Minibinder design against a streptococcal acetyltransferase

The target is ribosomal-protein-S5p-alanine acetyltransferase from Streptococcus, or possibly one domain of it. The site is a stretch of beta sheet with its neighboring helices and loops.

Target sequence: MKAPLGVWAICSQDNQEMIGSIKFEKIDEIKKEAEIGYFLKKDSWSQGFMTEVVTKLCQLSFEEFGLKQLSIITHLENQASQKVALKSGFNLVRQFKGSDRYTRKMRDYLEFRYIKGEFNE

Starting binder, 94 residues: SLVIVIEVPWGGFLFDLWQKLIDLLYKFRDRDDDDDDDDEEEKVYKFLNKIYEFVENGEDLDEESEKEIKELFEEVEEFDEDANKFLREDFERP

A model of the two together, with the target as the first chain:
Amino acid sequence: MKAPLGVWAICSQDNQEMIGSIKFEKIDEIKKEAEIGYFLKKDSWSQGFMTEVVTKLCQLSFEEFGLKQLSIITHLENQASQKVALKSGFNLVRQFKGSDRYTRKMRDYLEFRYIKGEFNE
Amino acid sequence: SLVIVIEVPWGGFLFDLWQKLIDLLYKFRDRDDDDDDDDEEEKVYKFLNKIYEFVENGEDLDEESEKEIKELFEEVEEFDEDANKFLREDFERP
């Protein structure tokens, strides 16, 4: 199977306009792990769209792309992204400090993981 | 399901331009306190949708659309230059 390009558009089914994007930020081909990043237009928040998209990408990643683990890294203050990760079946695994890209100040981040097959018998 | 997820599987100039515009929207996500950026964000969405229509129909850009996208590209490059510099420098691990 062909490897994915790793960038997807999220479009509204009603008018087929782009309202967001989801992508692989990093792919580790040896470990079969990937980090995902996403955004959604503010007008489309709080309707479960991103949880639906992340869940679909997890299924594709495990069943079609041969990945074994996915991760989401988000700011400690970003409660919306944290809720998406938890509702999508990810587990919080660590908190760490990193540099913010605009202020260059150290900020707190959370890492969430989803491991293929954790619900096997 | 109320949304459709579409992979953009091609390469070339339109994909590179589409990718740059998408990257700009990821940057706006982090800078959403400025009302002036709302107009620029909507303009970027407009061009993303226009590019997507051309690709889906298998059409080349017409001259008027190409000119508009080149002007937006130049504007984005000026605005984005400082943000690209931050992106190149901000992935140090503690």
């Amino acid at each position: 199977m062909k490897a994915p390009l790793g960038v997807w558009a999220i479009c509204s089914q009603d008018n087929q306009e782009m309202i967001g994007s989801i992508k692989f930020e990093k792919i580790d081909e040896i470990k079969k792990e990937a980090e995902i990043g996403y955004f959604l237009k503010k007008d489309s928040w709080s309707q479960g769209f991103m949880t639906e998209v992340v869940t679909k990408l997890c299924q594709l990643s495990f069943e079609e792309f041969g990945l074994k683990q996915l991760s989401i890294i988000t700011h400690l203050e970003n409660q919306a992204s944290q809720k998406v990760a938890l509702k999508s079946g990810f587990n919080l695994v660590r908190q760490f400090k990193g540099s913010d890209r605009y202020t260059r100040k150290m900020r707190d981040y959370l890492e969430f993981r989803y491991i293929k097959g954790e619900f096997n018998e | 399901s109320l949304v459709i997820v579409i992979e953009v599987p091609w390469g070339g100039f339109l994909f590179d331009l589409w990718q740059k515009l998408i990257d700009l929207l990821y940057k706006f996500r982090d800078r959403d306190d400025d009302d002036d950026d709302d107009d620029e964000e909507e303009k970027v969405y407009k061009f993303l949708n226009k590019i997507y229509e051309f690709v889906e129909n298998g059409e080349d850009l017409d001259e008027e659309s190409e000119k508009e996208i080149k002007e937006l590209f130049e504007e984005v490059e000026e605005f984005d230059e400082d943000a690209n510099k931050f992106l190149r420098e901000d992935f140090e691990r503690p």

The binder begins with its first strand paired to a target strand and its first two helices lying against the sheet. All structures here are computed, and the effect of each sequence change is inferred from those predictions rather than measured. Each mutant is built on the running best, initially the starting binder. Edited positions always belong to the binder, and the residues they touch belong to the target.

1. The edits are D to E at position 32 and Y to V at position 45. D32 is a loop residue with no lasting contact, while Y45, in the second helix, rests against the target's M18, I19, F39 and K41. One would expect this mutant to bind more weakly than the running best. It has no reliable modelled pose. Valine may be too short to cover that largely nonpolar patch, though the loop edit could contribute.

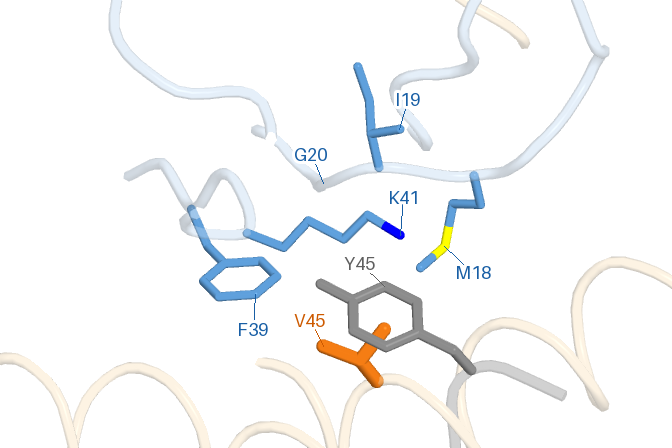
Y to V at position 45 near the target's M18, I19, F39 and K41, with the old side chain gray, the new one orange and target residues blue. Only one of the repeated predictions is pictured each time, with dashes for its possible hydrogen bonds; the text counts only contacts that most of the models share.

2. This mutant changes N to D at position 49 and L to W at position 87. N49, in the second helix, hydrogen bonds to the backbone of the target's M18; L87, in the third, makes no regular contact. After these edits, the predicted affinity is lower. The binder cannot be placed with confidence. Aspartate lacks asparagine's hydrogen bond donor, and tryptophan could crowd the binder's fold, so either may be responsible.

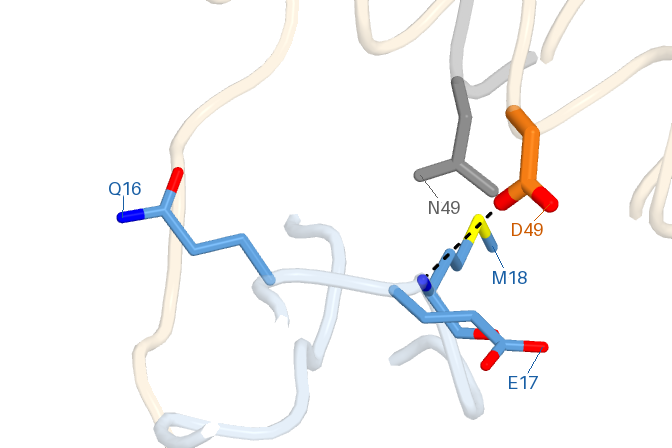
N to D at position 49, beside the target's Q16, E17 and M18.

3. The edits are E to P at position 7 and Y to F at position 45. E7, in the first strand, touches the target's W8 and hydrogen bonds to the L5 backbone, while Y45 covers the patch around M18 and F39. The pair is predicted to be about neutral for binding, and is not kept. Proline still touches W8, and phenylalanine keeps tyrosine's contacts and adds G20. The binder's W10 also meets L5, and its D38 forms a salt bridge with K42. Together with mutant 1, this suggests that the ring at position 45 matters more than the hydroxyl.

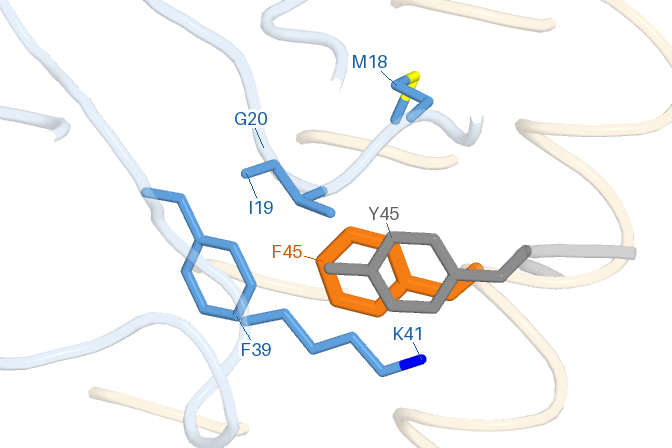
Y to F at position 45, with the target's M18, I19, G20, F39 and K41.

4. This mutant changes I to A at position 4, R to K at position 31 and L to P at position 48. I4 pairs backbones with the target's C11 and touches Q13, R31 sits in a loop without a stable contact, and L48 leans on M18. Computed binding strength seems lower than for the running best. No dependable pose emerges. Proline probably disrupts the second helix, and alanine favors strands less than isoleucine does, but the effects cannot be separated.

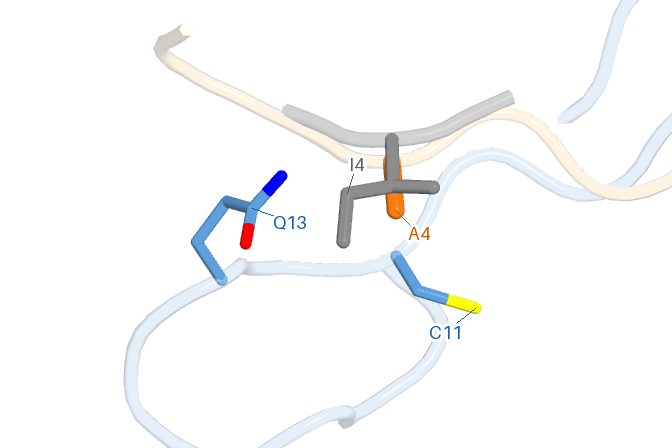
I to A at position 4, next to the target's C11 and Q13.

5. The edits are Q to W at position 19, N to H at position 49 and F to M at position 86. Q19, in the first helix, grazes the target's V7, N49 bonds to the M18 backbone, and F86 has no persistent contact. In a word, the prediction is worse. The placement is uncertain, leaving no contacts to explain this. Tryptophan may be too bulky at position 19, or the other edits may disturb the binder's helices.

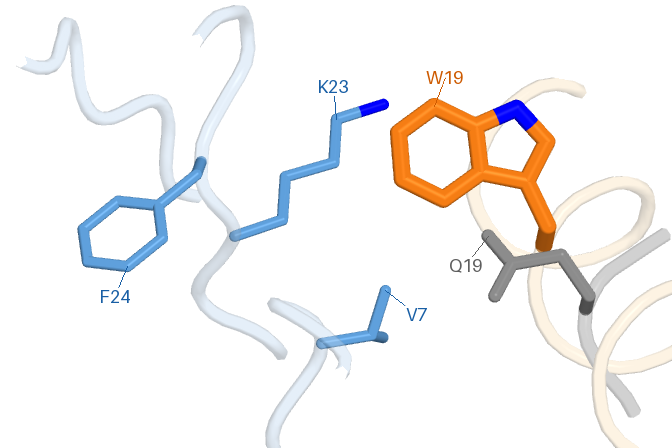
Q to W at position 19, near the target's V7, K23 and F24.

6. This mutant changes K to E at position 27 and R to K at position 29, both in the first helix. K27 brushes the target's Y102, while R29 hydrogen bonds to the Y38 backbone and lies against F39. The binder's modelled hold on the target is weaker. Its position is poorly defined. Lysine may fail to reproduce arginine's backbone bond, and glutamate brings negative charge toward the loop carrying the target's D100.

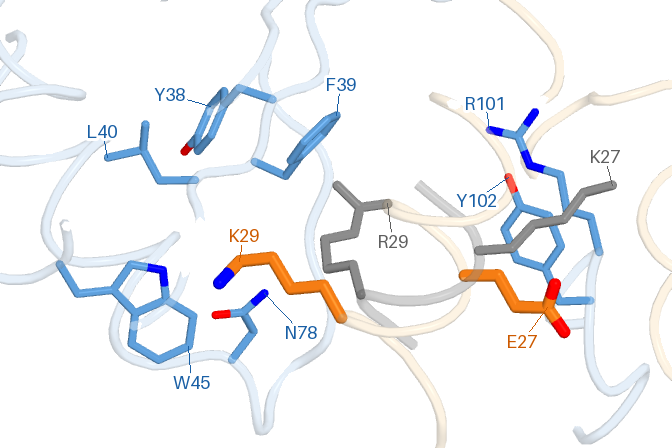
R to K at position 29 and K to E at position 27, with the target's Y38, F39, L40 and Y102.

7. The edits are E to F at position 7 and P to Q at position 94. E7 contacts the target's L5 and W8, and P94, the terminal residue, has no settled partner. One would expect this mutant to bind about as tightly as the running best, which stays in place. Phenylalanine only skims W8, glutamine finds no partner, and the binder's S1 loses its hydrogen bond to E52. With proline also tolerated, position 7 appears undemanding.

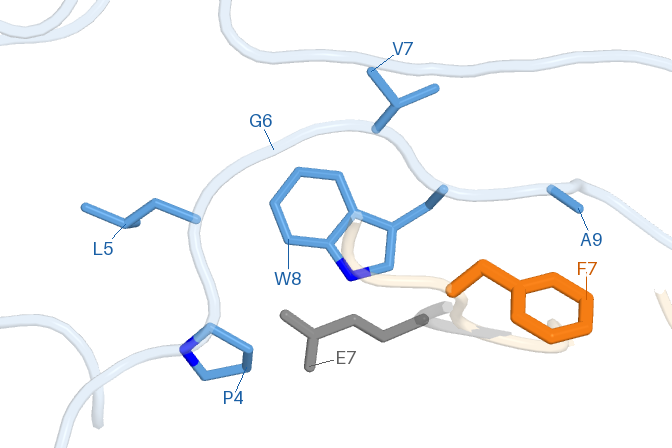
E to F at position 7, alongside the target's L5, V7 and W8.

8. This mutant changes I to F at position 22 and Y to M at position 26, a turn apart in the first helix. The binder's I22 touches the target's M18, S21 and F39. Y26 lies over S21, K23, Y38 and F39 and hydrogen bonds to the S21 and G37 backbones. After these edits, the predicted affinity is much higher, and the mutant becomes the running best.

F22 now spreads across the target's S21, I22, K23, G37, Y38 and F39, taking over much of tyrosine's footprint, while M26 touches only F39. The binder's W18 gains a hydrogen bond to S21 and its D30 gains one to H75, although its E42 and N49 lose their polar contacts. A ring probably fits the shallow surface by the target's G37 better from position 22, with flexible methionine making room. Neither edit is tested alone.

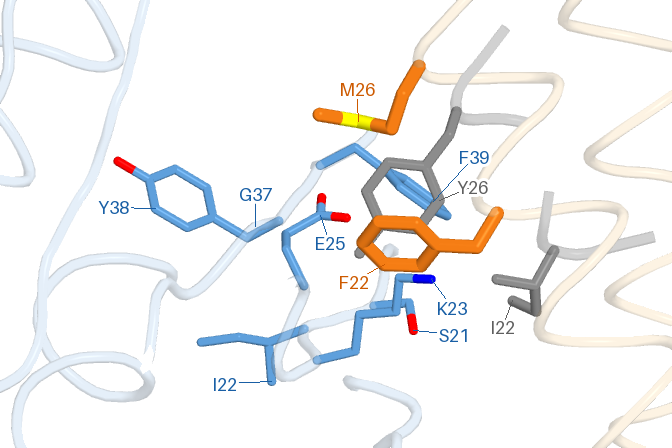
I to F at position 22 and Y to M at position 26, over the target's S21, K23, G37, Y38 and F39.

9. The edits are K to R at position 27 and P to Q at position 94. K27 now rests on the target's Y102, and P94 still has no partner. The pair is predicted to be strongly unfavorable for binding. Arginine keeps the Y102 contact and glutamine adds none. Elsewhere, the binder's R29 and D30 lose hydrogen bonds to L40 and H75, but the contacts at the edited positions do not explain so large a drop.

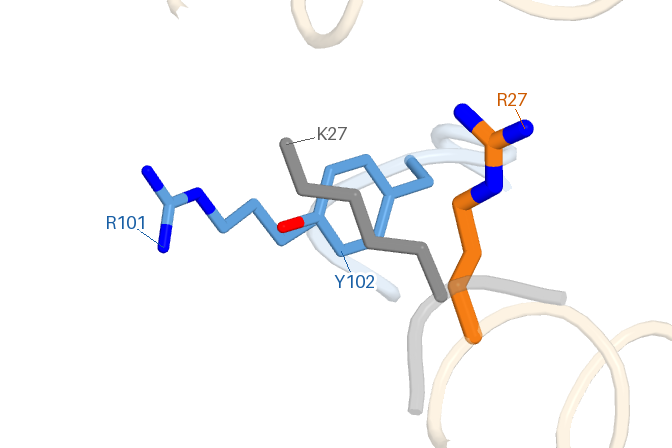
K to R at position 27, beside the target's R101 and Y102.

10. This mutant changes F to Y at position 22 and E to D at position 89. F22 covers the sheet around the target's G37, and E89, in the third helix, has no consistent contact. Computed binding strength seems far lower than for the running best. The mutant has no trustworthy pose. A snug site may leave no room or partner for tyrosine's hydroxyl, although aspartate could also weaken the third helix.

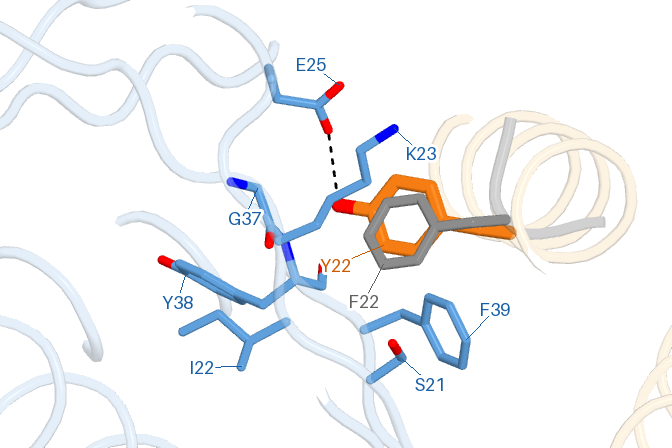
F to Y at position 22, among the target's S21, I22, K23, G37, Y38 and F39.

11. The edits are K to R at position 27 and D to S at position 30. K27 touches the target's Y102. D30 hydrogen bonds to H75 and, through backbone, to R107, but sits near the like-charged D100. In a word, the prediction is roughly neutral, and neither edit is kept. Arginine stays on Y102, and serine retains only the R107 bond. Relief of repulsion may offset the lost H75 contact. Each edit from mutant 9 has now appeared in a neutral mutant, so neither alone clearly accounts for that drop.

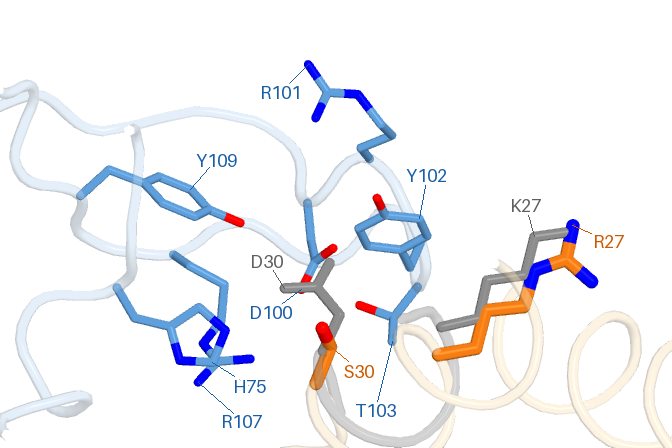
D to S at position 30 and K to R at position 27, near the target's H75, D100, Y102 and R107.

12. This mutant changes V to T at position 3, I to T at position 4 and Y to F at position 52. V3 touches the target's I10, F49 and E52, and I4 pairs with C11 and touches Q13. The binder's Y52 lies on A9, C11 and M18. The modelled hold on the target is stronger, and all three edits enter the running best.

T3 keeps I10 and F49, reaches V53, and hydrogen bonds to the target's E52 and, through backbone, Q13. T4 preserves the strand pairing, and the binder's F52 keeps tyrosine's contacts. Threonine plausibly suits this partly polar edge because it combines a strand-favoring branched shape with a hydroxyl, though the credit belongs to the set.

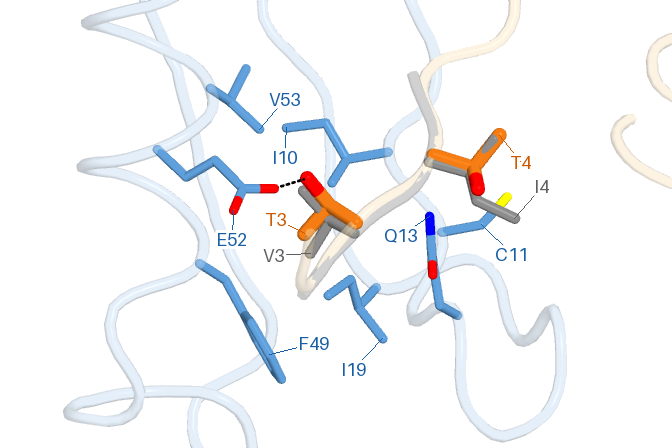
V to T at position 3 and I to T at position 4, with the target's I10, C11, Q13, F49, E52 and V53.

13. The edits are V to I at position 8 and R to V at position 31, both in loops. V8 touches the target's V7 and pairs with its backbone, while R31 has a backbone hydrogen bond to R107. One would expect this mutant to bind more tightly, so it becomes the running best. I8 keeps the same contacts, V31 has no regular partner, and the binder's V5 regains contact with W8. The contacts give no clear reason; fuller coverage of V7 or less positive charge near R107 might help.

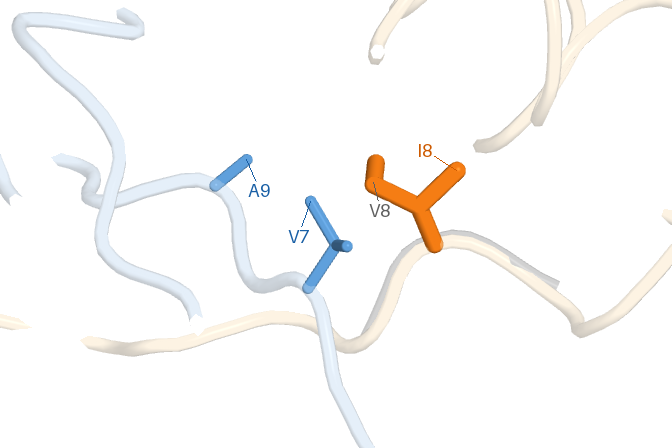
V to I at position 8, next to the target's V7 and A9.

14. This mutant changes W to Y at position 18 and N to R at position 49. W18, in the first helix, covers the target's V7, A9, M18 and S21 and hydrogen bonds to S21; N49 now only grazes M18. After these edits, the predicted affinity is lower. Tyrosine keeps the hydrogen bond but loses A9, and arginine lies on M18, close to the positive K41. The smaller ring and the repulsion are both plausible costs.

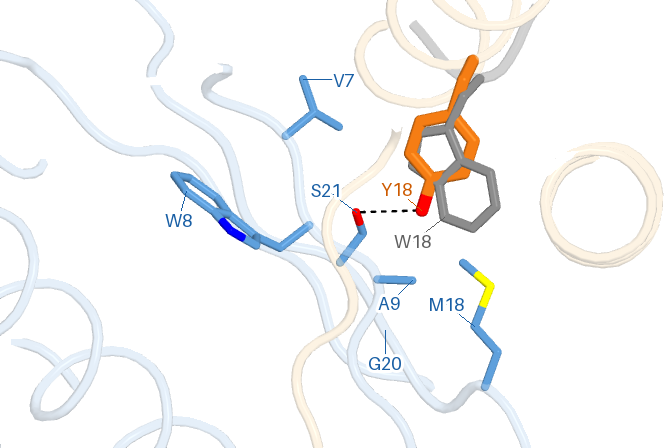
W to Y at position 18, over the target's V7, A9, M18 and S21.

15. The edits are S to R at position 1 and L to A at position 48. S1 hydrogen bonds to the target's E52 and K56, and L48 now rests on F39. The pair is predicted to be very unfavorable for binding. Arginine only brushes Q13 and E52, and alanine leaves F39 and hardly reaches M18. The binder's W18 and F22 also lose contact with V7 and Y38, respectively. Losing both the terminal hydrogen bonds and leucine's bulk may shift the whole interface.

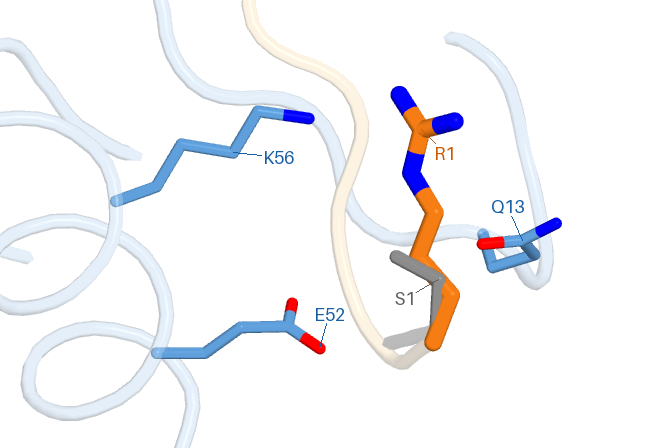
S to R at position 1, near the target's Q13, E52 and K56.

16. This mutant changes K to E at position 27 and N to Q at position 49. K27 lies on the target's Y102, and N49 skims M18. Computed binding strength seems lower than for the running best. Glutamine gains hydrogen bonds to E17 and the M18 backbone, while glutamate keeps Y102 but approaches D100. Repulsion may outweigh the new bonds, consistent with mutant 6. However, every replacement at position 49 also occurs in a mutant predicted to be weaker, so the cause remains uncertain.

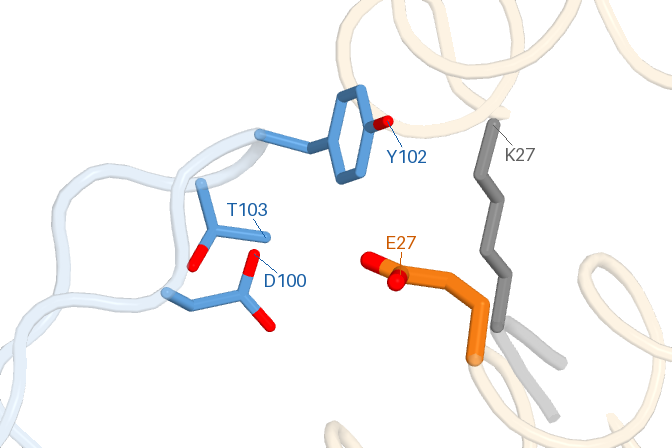
K to E at position 27, beside the target's D100, Y102 and T103.

The overall best is mutant 13, which carries the edits from mutants 8, 12 and 13. Its modelled interface is confident, and it is predicted to bind far better than the starting binder.

Final sequence: SLTTVIEIPWGGFLFDLWQKLFDLLMKFRDVDDDDDDDDEEEKVYKFLNKIFEFVENGEDLDEESEKEIKELFEEVEEFDEDANKFLREDFERP

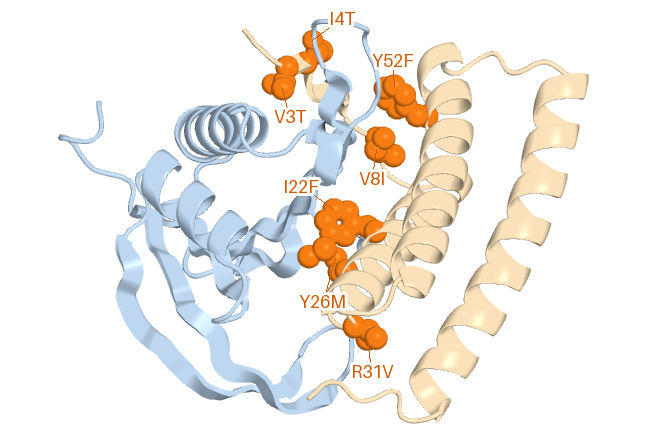
The final complex, with the target pale blue, the binder pale orange and side chains that differ from the start as orange spheres.

The predictions favor a binder that pairs its backbone with the target's V7, A9, C11 and Q13 and covers the adjacent sheet with large nonpolar side chains. On the binder's first helix, that means phenylalanine at position 22 over the target's G37 and F39, accompanied by methionine at 26, and tryptophan at 18 over A9 and S21. On its second helix, an aromatic ring at 45 and leucine at 48 flank the target's F39, while phenylalanine at 52 covers A9, C11 and M18. Near the target's Q13, E52 and K56, small hydroxyl-bearing residues suit binder positions 1, 3 and 4. Isoleucine at 8 and valine at 31 are favored as a pair, and position 7 is permissive.

The predictions disfavor mutants with tyrosine at binder position 22, smaller side chains at 18, valine at 45, alanine or proline at 48, or arginine at 1. They also argue against glutamate at 27, near the target's D100, and arginine at 49, near its K41. Because edits always come in groups, these preferences for single positions remain inferences.